# A nanobody against a bacterial tRNA (uracil-5-)-methyltransferase

The target is a bacterial protein of the tRNA (uracil-5-)-methyltransferase family, and the sequence used here may be just one domain of it. The site is a largely hydrophobic stretch of β-strands and adjoining loops, with several charged side chains among them. The binder is a 121-residue nanobody, numbered sequentially rather than by an antibody scheme.

Target sequence: MSADDIRALGAFDKFLIDPPREGALAVSKALADIAQSGEGPLPRRIVYVSCNPSTLARDAGLLVHEAGYRLKGAGVVNMFPHTSHVESIALFERD

Starting nanobody: QVQLVESGGGLVQAGGSLRLSCAASGYTDSILVMGWFRQAPGKEREGVAAMLWYGDYELYADSVKGRFTISRDKGKNTVYLQMDSLKPEDTATYYCAAFVAVSSSRFDWQWGQGTQVTVSS

Computed backbone of the complex, before any changes:
């Protein structure tokens, strides 16, 4: 998903990131590019669902430090405790 | 504080269907995920299905995929679990759960009281 694709979604309150194992680097960079250019609407809230803590931390860094979001909170969903599939959810917000 | 009230449980024959409902009230603005868990006697509580409240992300336990469908009506702050092709193994107490802010930086599950589903052969 490119910066132009994100701009085409328009202004909206919430945006879901549900990346593959490699994370959402392209989406996070696109959001940062839009924030730095000042030329498009950005979602006020991002919900990031991830099974990979390392990619979540990397993408969170971009969202917070380059796209102007605040990390409002995170938690572990842990619906299937007998498996290796542990999902985390993080909520990011900006003004 | 979120309050969760389940309904729709009951007795059904194998192969039958039930639809569970869970109405959320109170401070619902912090809900990120709504879901269903279940617990059979002598077993640990297990996740059944969950969905993002504001998106298209759904999770299902492998044992219910293709048979159960989670859905929502945001206007009523209600989540549903459509349970089709029920098996005796689906017999359990089903709990509605909401993944909500529990502090300034943490989210966790808050639970309803449960509704009984019994599937007879």
């Amino acid at each position: 998903m490119s910066a132009d694709d994100i701009r085409a979604l328009g202004a909206f309150d919430k945006f879901l990131i549900d990346p593959p194992r490699e994370g959402a680097l392209a989406v996070s960079k696109a959001l940062a590019d839009i924030a730095q250019s000042g030329e498009g609407p950005l979602p006020r809230r991002i919900v990031y669902v991830s099974c990979n803590p390392s990619t979540l931390a990397r993408d969170a860094g971009l969202l917070v430090h380059e796209a102007g979001y605040r990390l409002k909170g995170a938690g572990v969903v842990n619906m299937f405790p007998h498996t290796s599939h542990v999902e985390s959810i993080a909520l990011f917000e900006r003004d | 504080q979120v309050q969760l009230v389940e309904s729709g449980g009951g007795l059904v024959q194998a192969g039958g269907s039930l639809r569970l409902s869970c109405a959320a009230s109170g401070y619902t603005d912090s809900i990120l995920v709504m879901g269903w868990f279940r617990q059979a006697p002598g077993k640990e509580r297990e996740g059944v299905a969950a969905m993002l409240w504001y998106g298209d992300y759904e999770l299902y336990a492998d044992s219910v995929k293709g048979r159960f469908t989670i859905s929502r009506d945001k206007g009523k702050n209600t989540v549903y679990l459509q349970m089709d092709s029920l098996k005796p193994e689906d017999t359990a107490t089903y709990y509605c759960a909401a993944f909500v802010a529990v502090s300034s930086s943490r989210f966790d599950w808050q639970w309803g009281q449960g509704t009984q589903v019994t599937v007879s052969s």

All structures and binding effects here are model predictions, and experiments might show something different. Each round makes substitutions in the incumbent, the best design so far, and compares the result with it.

## Round 1: F99W

F99, in the nanobody's CDR3, lies against target G75, V76, V77 and I89. The F99W mutant is predicted to bind less well than the incumbent, here the starting design, so F99 stays. The model cannot place the variant confidently, which leaves no new contacts to read. The larger indole may fit poorly where a phenyl ring sits.

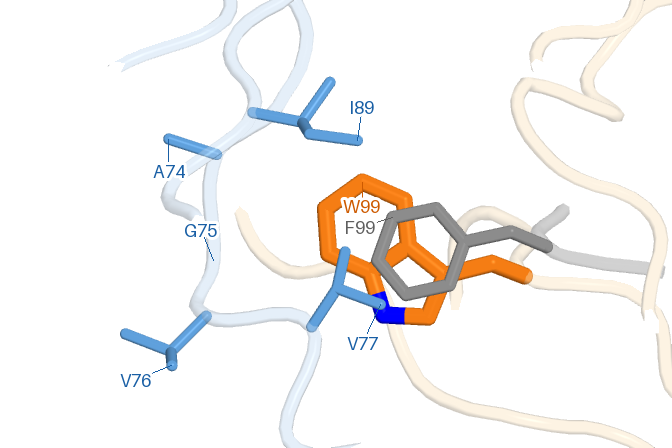
F99W near target A74, G75, V76, V77 and I89, with the old side chain gray, the new one orange and target residues blue. Each close-up shows one of several predicted models, with close polar atoms joined by dashes; the description keeps to bonds found in a majority of the models.

## Round 2: L32V

L32, in CDR1, rests on target I89. With L32V included, the binder is expected to underperform the incumbent, and leucine is retained. The variant has no reliable pose. Valine is shorter and branches close to the backbone, so it may fail to reach the hydrophobic surface.

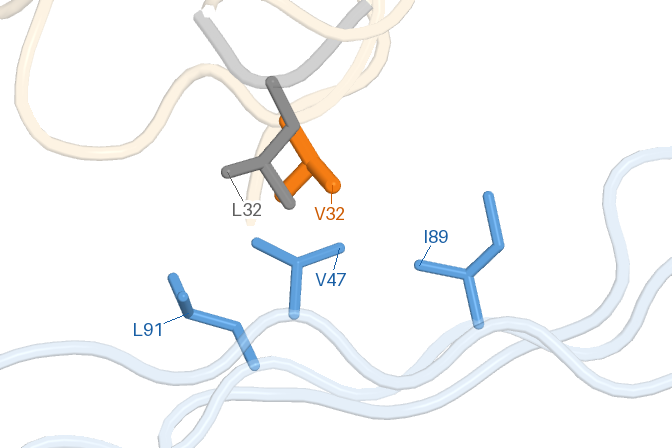
L32V with target V47, I89 and L91.

## Round 3: F99L

This substitution puts an aliphatic side chain in place of the ring covering target G75, V76, V77 and I89. The F99L variant's predicted affinity sinks below the incumbent's, and it is dropped. Its placement is again uncertain. Since a larger and a smaller residue both lose ground, I infer that phenylalanine's size and flat face suit this spot, where the target's glycine leaves the strand exposed.

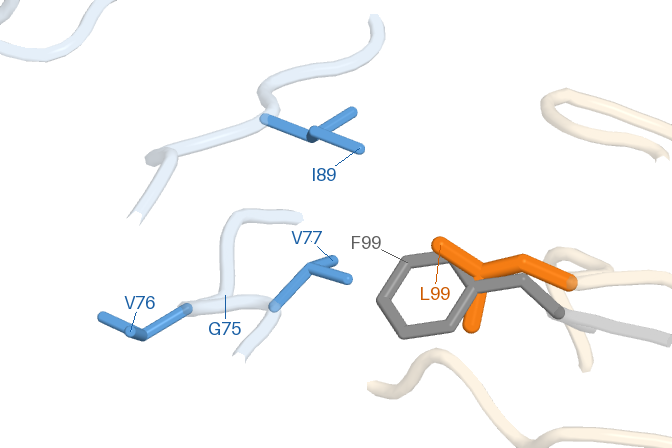
F99L with target G75, V76, V77 and I89.

## Round 4: F107W

F107, in CDR3, contacts target G73, A74 and L91, and its backbone hydrogen-bonds to that of A74. In the F107W mutant, modelled binding is diminished, so the incumbent stands. No dependable pose emerges. Extra bulk could make it harder for the two backbones to pair.

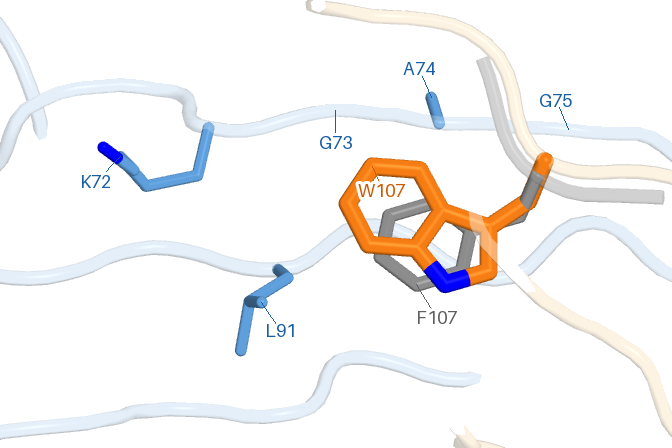
F107W with target K72, G73, A74, G75 and L91.

## Round 5: F107M

Here flexible methionine replaces the same ring over target G73, A74 and L91. With F107M, the binder is predicted to track the incumbent closely, and the substitution is not adopted. The pose is too uncertain to interpret, but the tie suggests that this position does not need an aromatic ring.

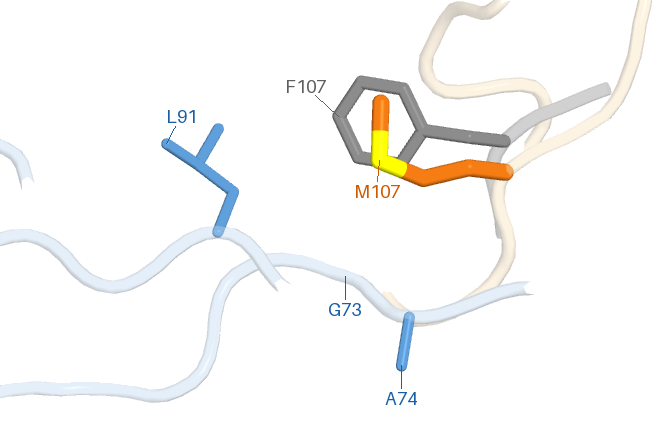
F107M with target G73, A74 and L91.

## Round 6: W109Y

W109, in CDR3, leans on target V77 and hydrogen-bonds to its backbone. The W109Y variant's computed affinity falls below the incumbent's, and tryptophan stays. The model offers no trustworthy arrangement for the complex. Tyrosine can donate a hydrogen bond too, but its hydroxyl sits differently from the indole NH and probably cannot bond and pack in the same way.

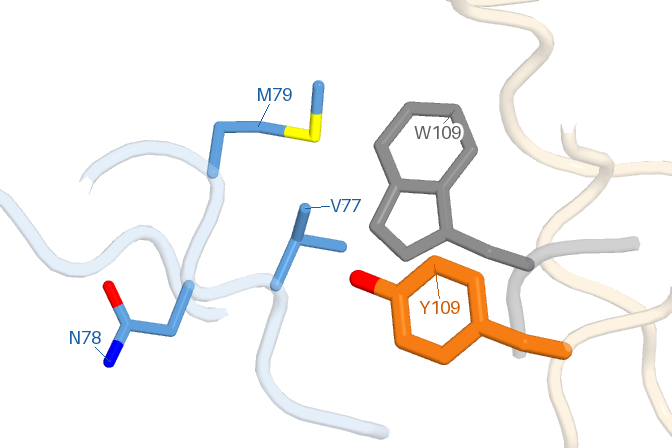
W109Y with target V77, N78 and M79.

## Round 7: Y54L

Y54, in CDR2, sits against target K14. The Y54L mutant shows enhanced predicted binding and becomes the incumbent.

L54 still touches K14, while its surroundings shift. Binder Y57 picks up target L16 and trades its hydrogen bond to E87 for one to D18. Binder L52 loses target V49, and binder F99 loses target I89. The smaller leucine may let CDR2 settle differently, though these mixed changes do not clearly explain the gain.

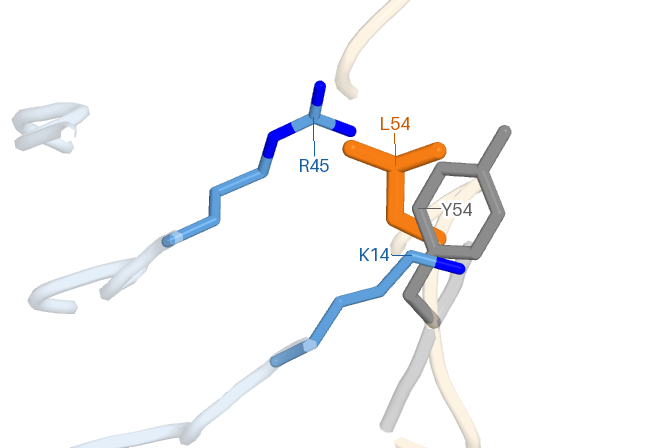
Y54L with target K14 and R45.

## Round 8: Y57R

Y57, in CDR2, now contacts target L16, D18, V49 and V86 and hydrogen-bonds to D18. With Y57R included, the binder is expected to outbind the incumbent, and this substitution is carried forward.

R57 gives up the hydrophobic contacts but lies against D18 and forms a salt bridge with it. Elsewhere, binder L52 regains target V49, L54 reaches L16, and F99 returns to I89. A positive charge suits this acidic spot, and the improvement probably reflects both the charge pairing and the recovered packing.

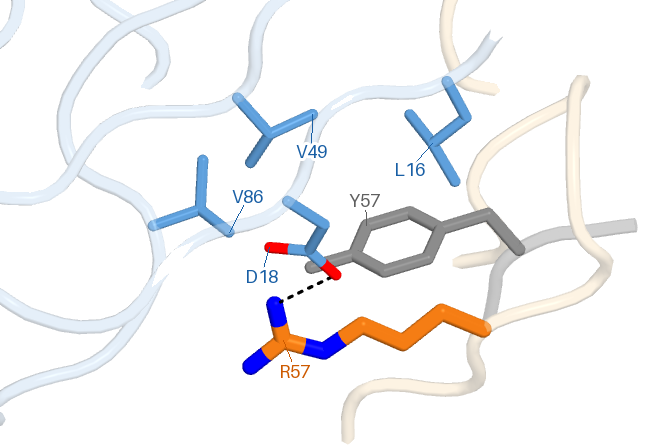
Y57R with target L16, D18, V49 and V86.

## Round 9: F107L

Binder F107 still covers target G73, A74 and L91, with its backbone bonded to A74. The F107L variant's predicted affinity rises above the incumbent's, and it takes over.

L107 keeps G73, A74 and the backbone bond, and touches I89 instead of L91. Binder R57 stops packing against target D18 but keeps the salt bridge. Alongside the tryptophan and methionine results, which came on an earlier background, this suggests that a compact aliphatic side chain fits best beside the paired backbones.

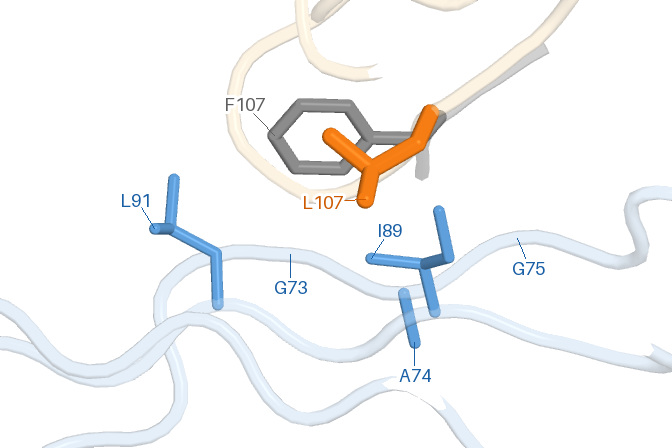
F107L with target G73, A74, G75, I89 and L91.

## Round 10: V33I

V33, in CDR1, only grazes target I89. In the V33I mutant, predicted binding is preserved, and the incumbent keeps its place. I33 does reach target V77 and I89, yet the added contact brings no clear benefit, perhaps because binder F99 already covers both.

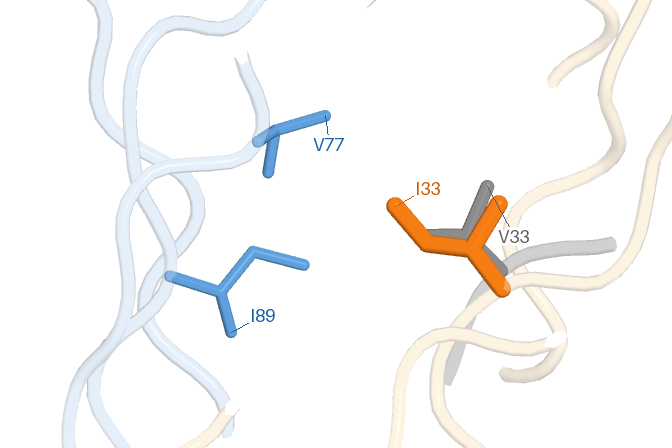
V33I with target V77 and I89.

## Round 11: A50N

A50, in CDR2, touches target M79. With A50N, the binder should by prediction stay close to the incumbent, so alanine remains. N50 keeps the M79 contact, and binder L52 gains target L16. There seems to be room for a somewhat larger polar group, but the amide finds no hydrogen-bond partner on the target.

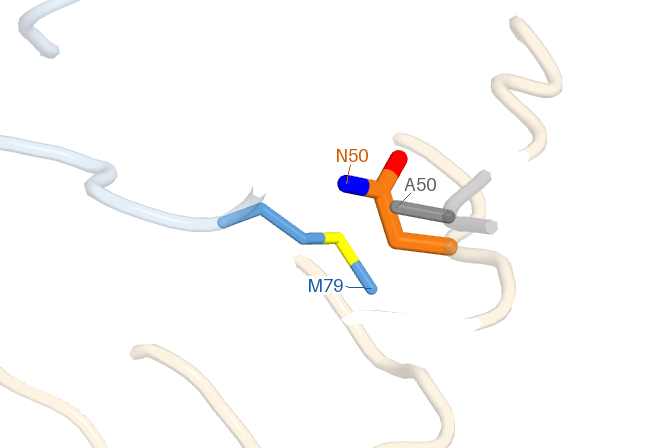
A50N with target M79.

## Round 12: A50N and W109I

Binder A50 touches target M79, while binder W109 lies on V77 and M79 and bonds to the V77 backbone. The double variant's predicted affinity sinks far below the incumbent's, and neither substitution is kept.

N50 holds on to M79, but I109 makes no lasting contact with the target. Binder F99 slides from target G75 and G75's neighbour V76 toward M79, L32 moves from V47 to L91, and L52 gains L16. Because A50N alone is neutral on this background, W109I is the likely cause. Isoleucine lacks both the indole's broad face and its NH, and losing them appears to unsettle the nearby packing.

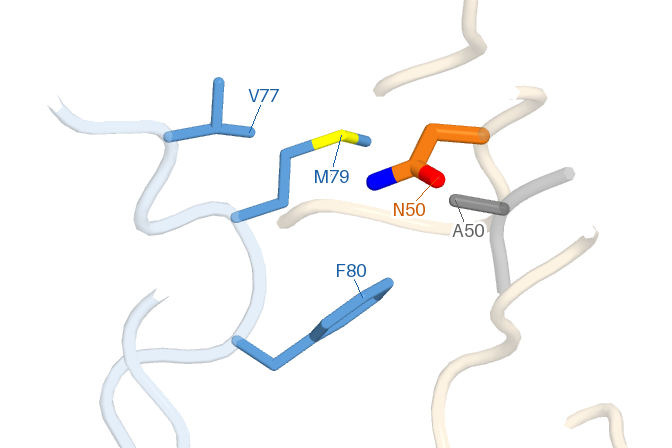
A50N with target V77, M79 and F80.

## Round 13: R57L and R106Y

Binder R57 forms a salt bridge with target D18, and R106, in CDR3, only brushes target G73 and A74. The double mutant's modelled binding is diminished, and both arginines stay.

L57 hardly reaches D18, while Y106 is as peripheral as the arginine it replaces. The missing salt bridge is the more obvious explanation, but the two substitutions are not tested separately.

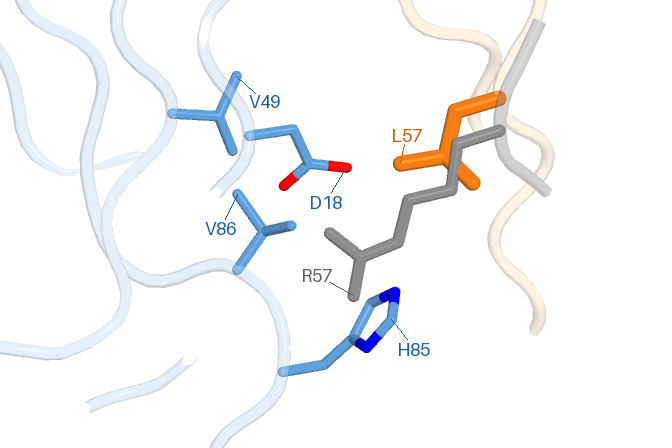
R57L with target D18, V49, H85 and V86.

## Round 14: A101L and S105G

Both positions are in CDR3. A101 has no persistent contact with the target, and S105 makes a backbone hydrogen bond with target A74. With both substitutions included, the binder is predicted to outbind the incumbent, and the pair is carried forward.

L101 rests against target K72, presumably along the lysine's aliphatic stem. G105 keeps the A74 bond and adds a backbone bond to K72. Leucine may supply useful packing, and glycine's flexibility may let the loop follow the target strand further. Since they arrive together, neither can be credited alone.

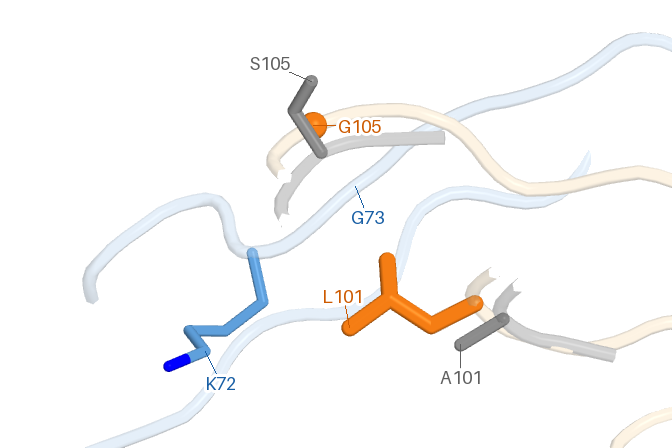
S105G and A101L with target K72 and G73.

## Round 15: R57Y and R106E

In the incumbent, binder R57 forms salt bridges with target D18 and E87, while binder R106 skims G73 and A74. This variant's expected affinity drops below the incumbent's, and it is set aside.

Y57 makes only glancing contact with D18, E106 remains marginal, and binder L32 gains target L91. Losing the charge pairing at 57 would agree with rounds 8 and 13, although the charge reversal at 106 could also contribute.

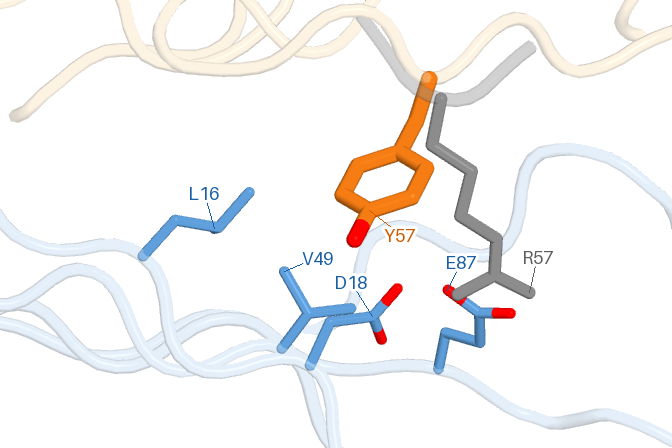
R57Y with target L16, D18, V49 and E87.

## Round 16: R57Y and W109I

Binder R57 pairs with target D18 and E87, and binder W109 covers V77 and M79 while bonding to the V77 backbone. In the double mutant, predicted binding is greatly diminished, and the incumbent stands. The model finds no convincing pose. Each substitution removes a side chain that other rounds favor, but their shares of this loss cannot be separated.

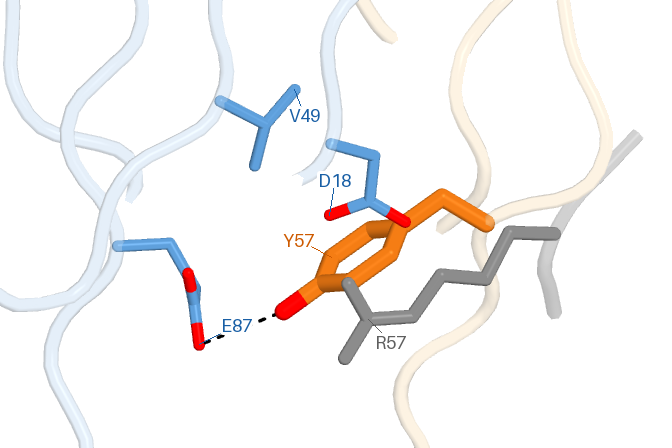
R57Y with target D18, V49 and E87.

## The final design and what the target wants

The best design is the one from round 14, carrying Y54L, Y57R, A101L, S105G and F107L. It is predicted to bind far better than the starting nanobody, and its interface is modelled with confidence.

Final nanobody: QVQLVESGGGLVQAGGSLRLSCAASGYTDSILVMGWFRQAPGKEREGVAAMLWLGDRELYADSVKGRFTISRDKGKNTVYLQMDSLKPEDTATYYCAAFVLVSSGRLDWQWGQGTQVTVSS

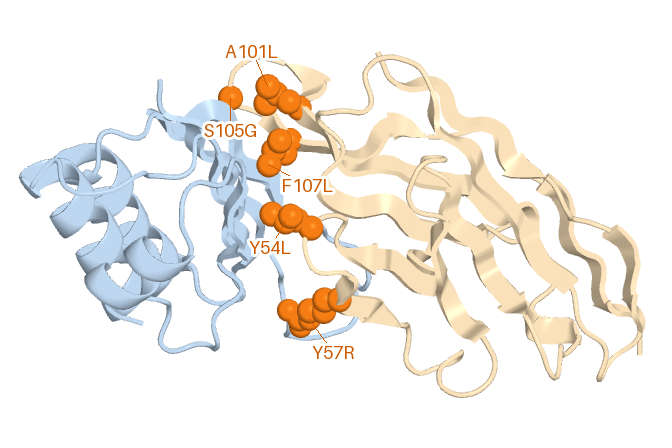
The whole final complex, with the target pale blue, the binder pale orange and side chains that differ from the start as orange spheres.

The predictions favor a CDR3 that follows the target from K72 to V77, with binder residues 105 and 107 bonding backbone to backbone. Leucine is preferred at 107, and L101 and G105 are favored as a pair. Phenylalanine suits position 99, over target G75 to V77 and I89. Position 109 calls for tryptophan, which both bonds to the V77 backbone and covers V77 and M79.

In CDR2, the predictions favor leucine at 54, against target K14, F15, L16 and V47, and arginine at 57, facing the acidic D18 and E87. In CDR1, leucine is preferred to valine at 32, which ends up on target V47. Other contacts in the final model go untested: binder D29 forms salt bridges with target K14 and R45, L52 touches V49, and framework residues F37, G47 and A61 meet the target's M79 and F80 loop.

The changes to avoid, on these predictions, are tryptophan at 99 or 107, smaller side chains at 32, 99 or 109, and probably loss of the positive charge at 57. Modestly larger residues at 33 and 50 are tolerated but bring no clear predicted gain.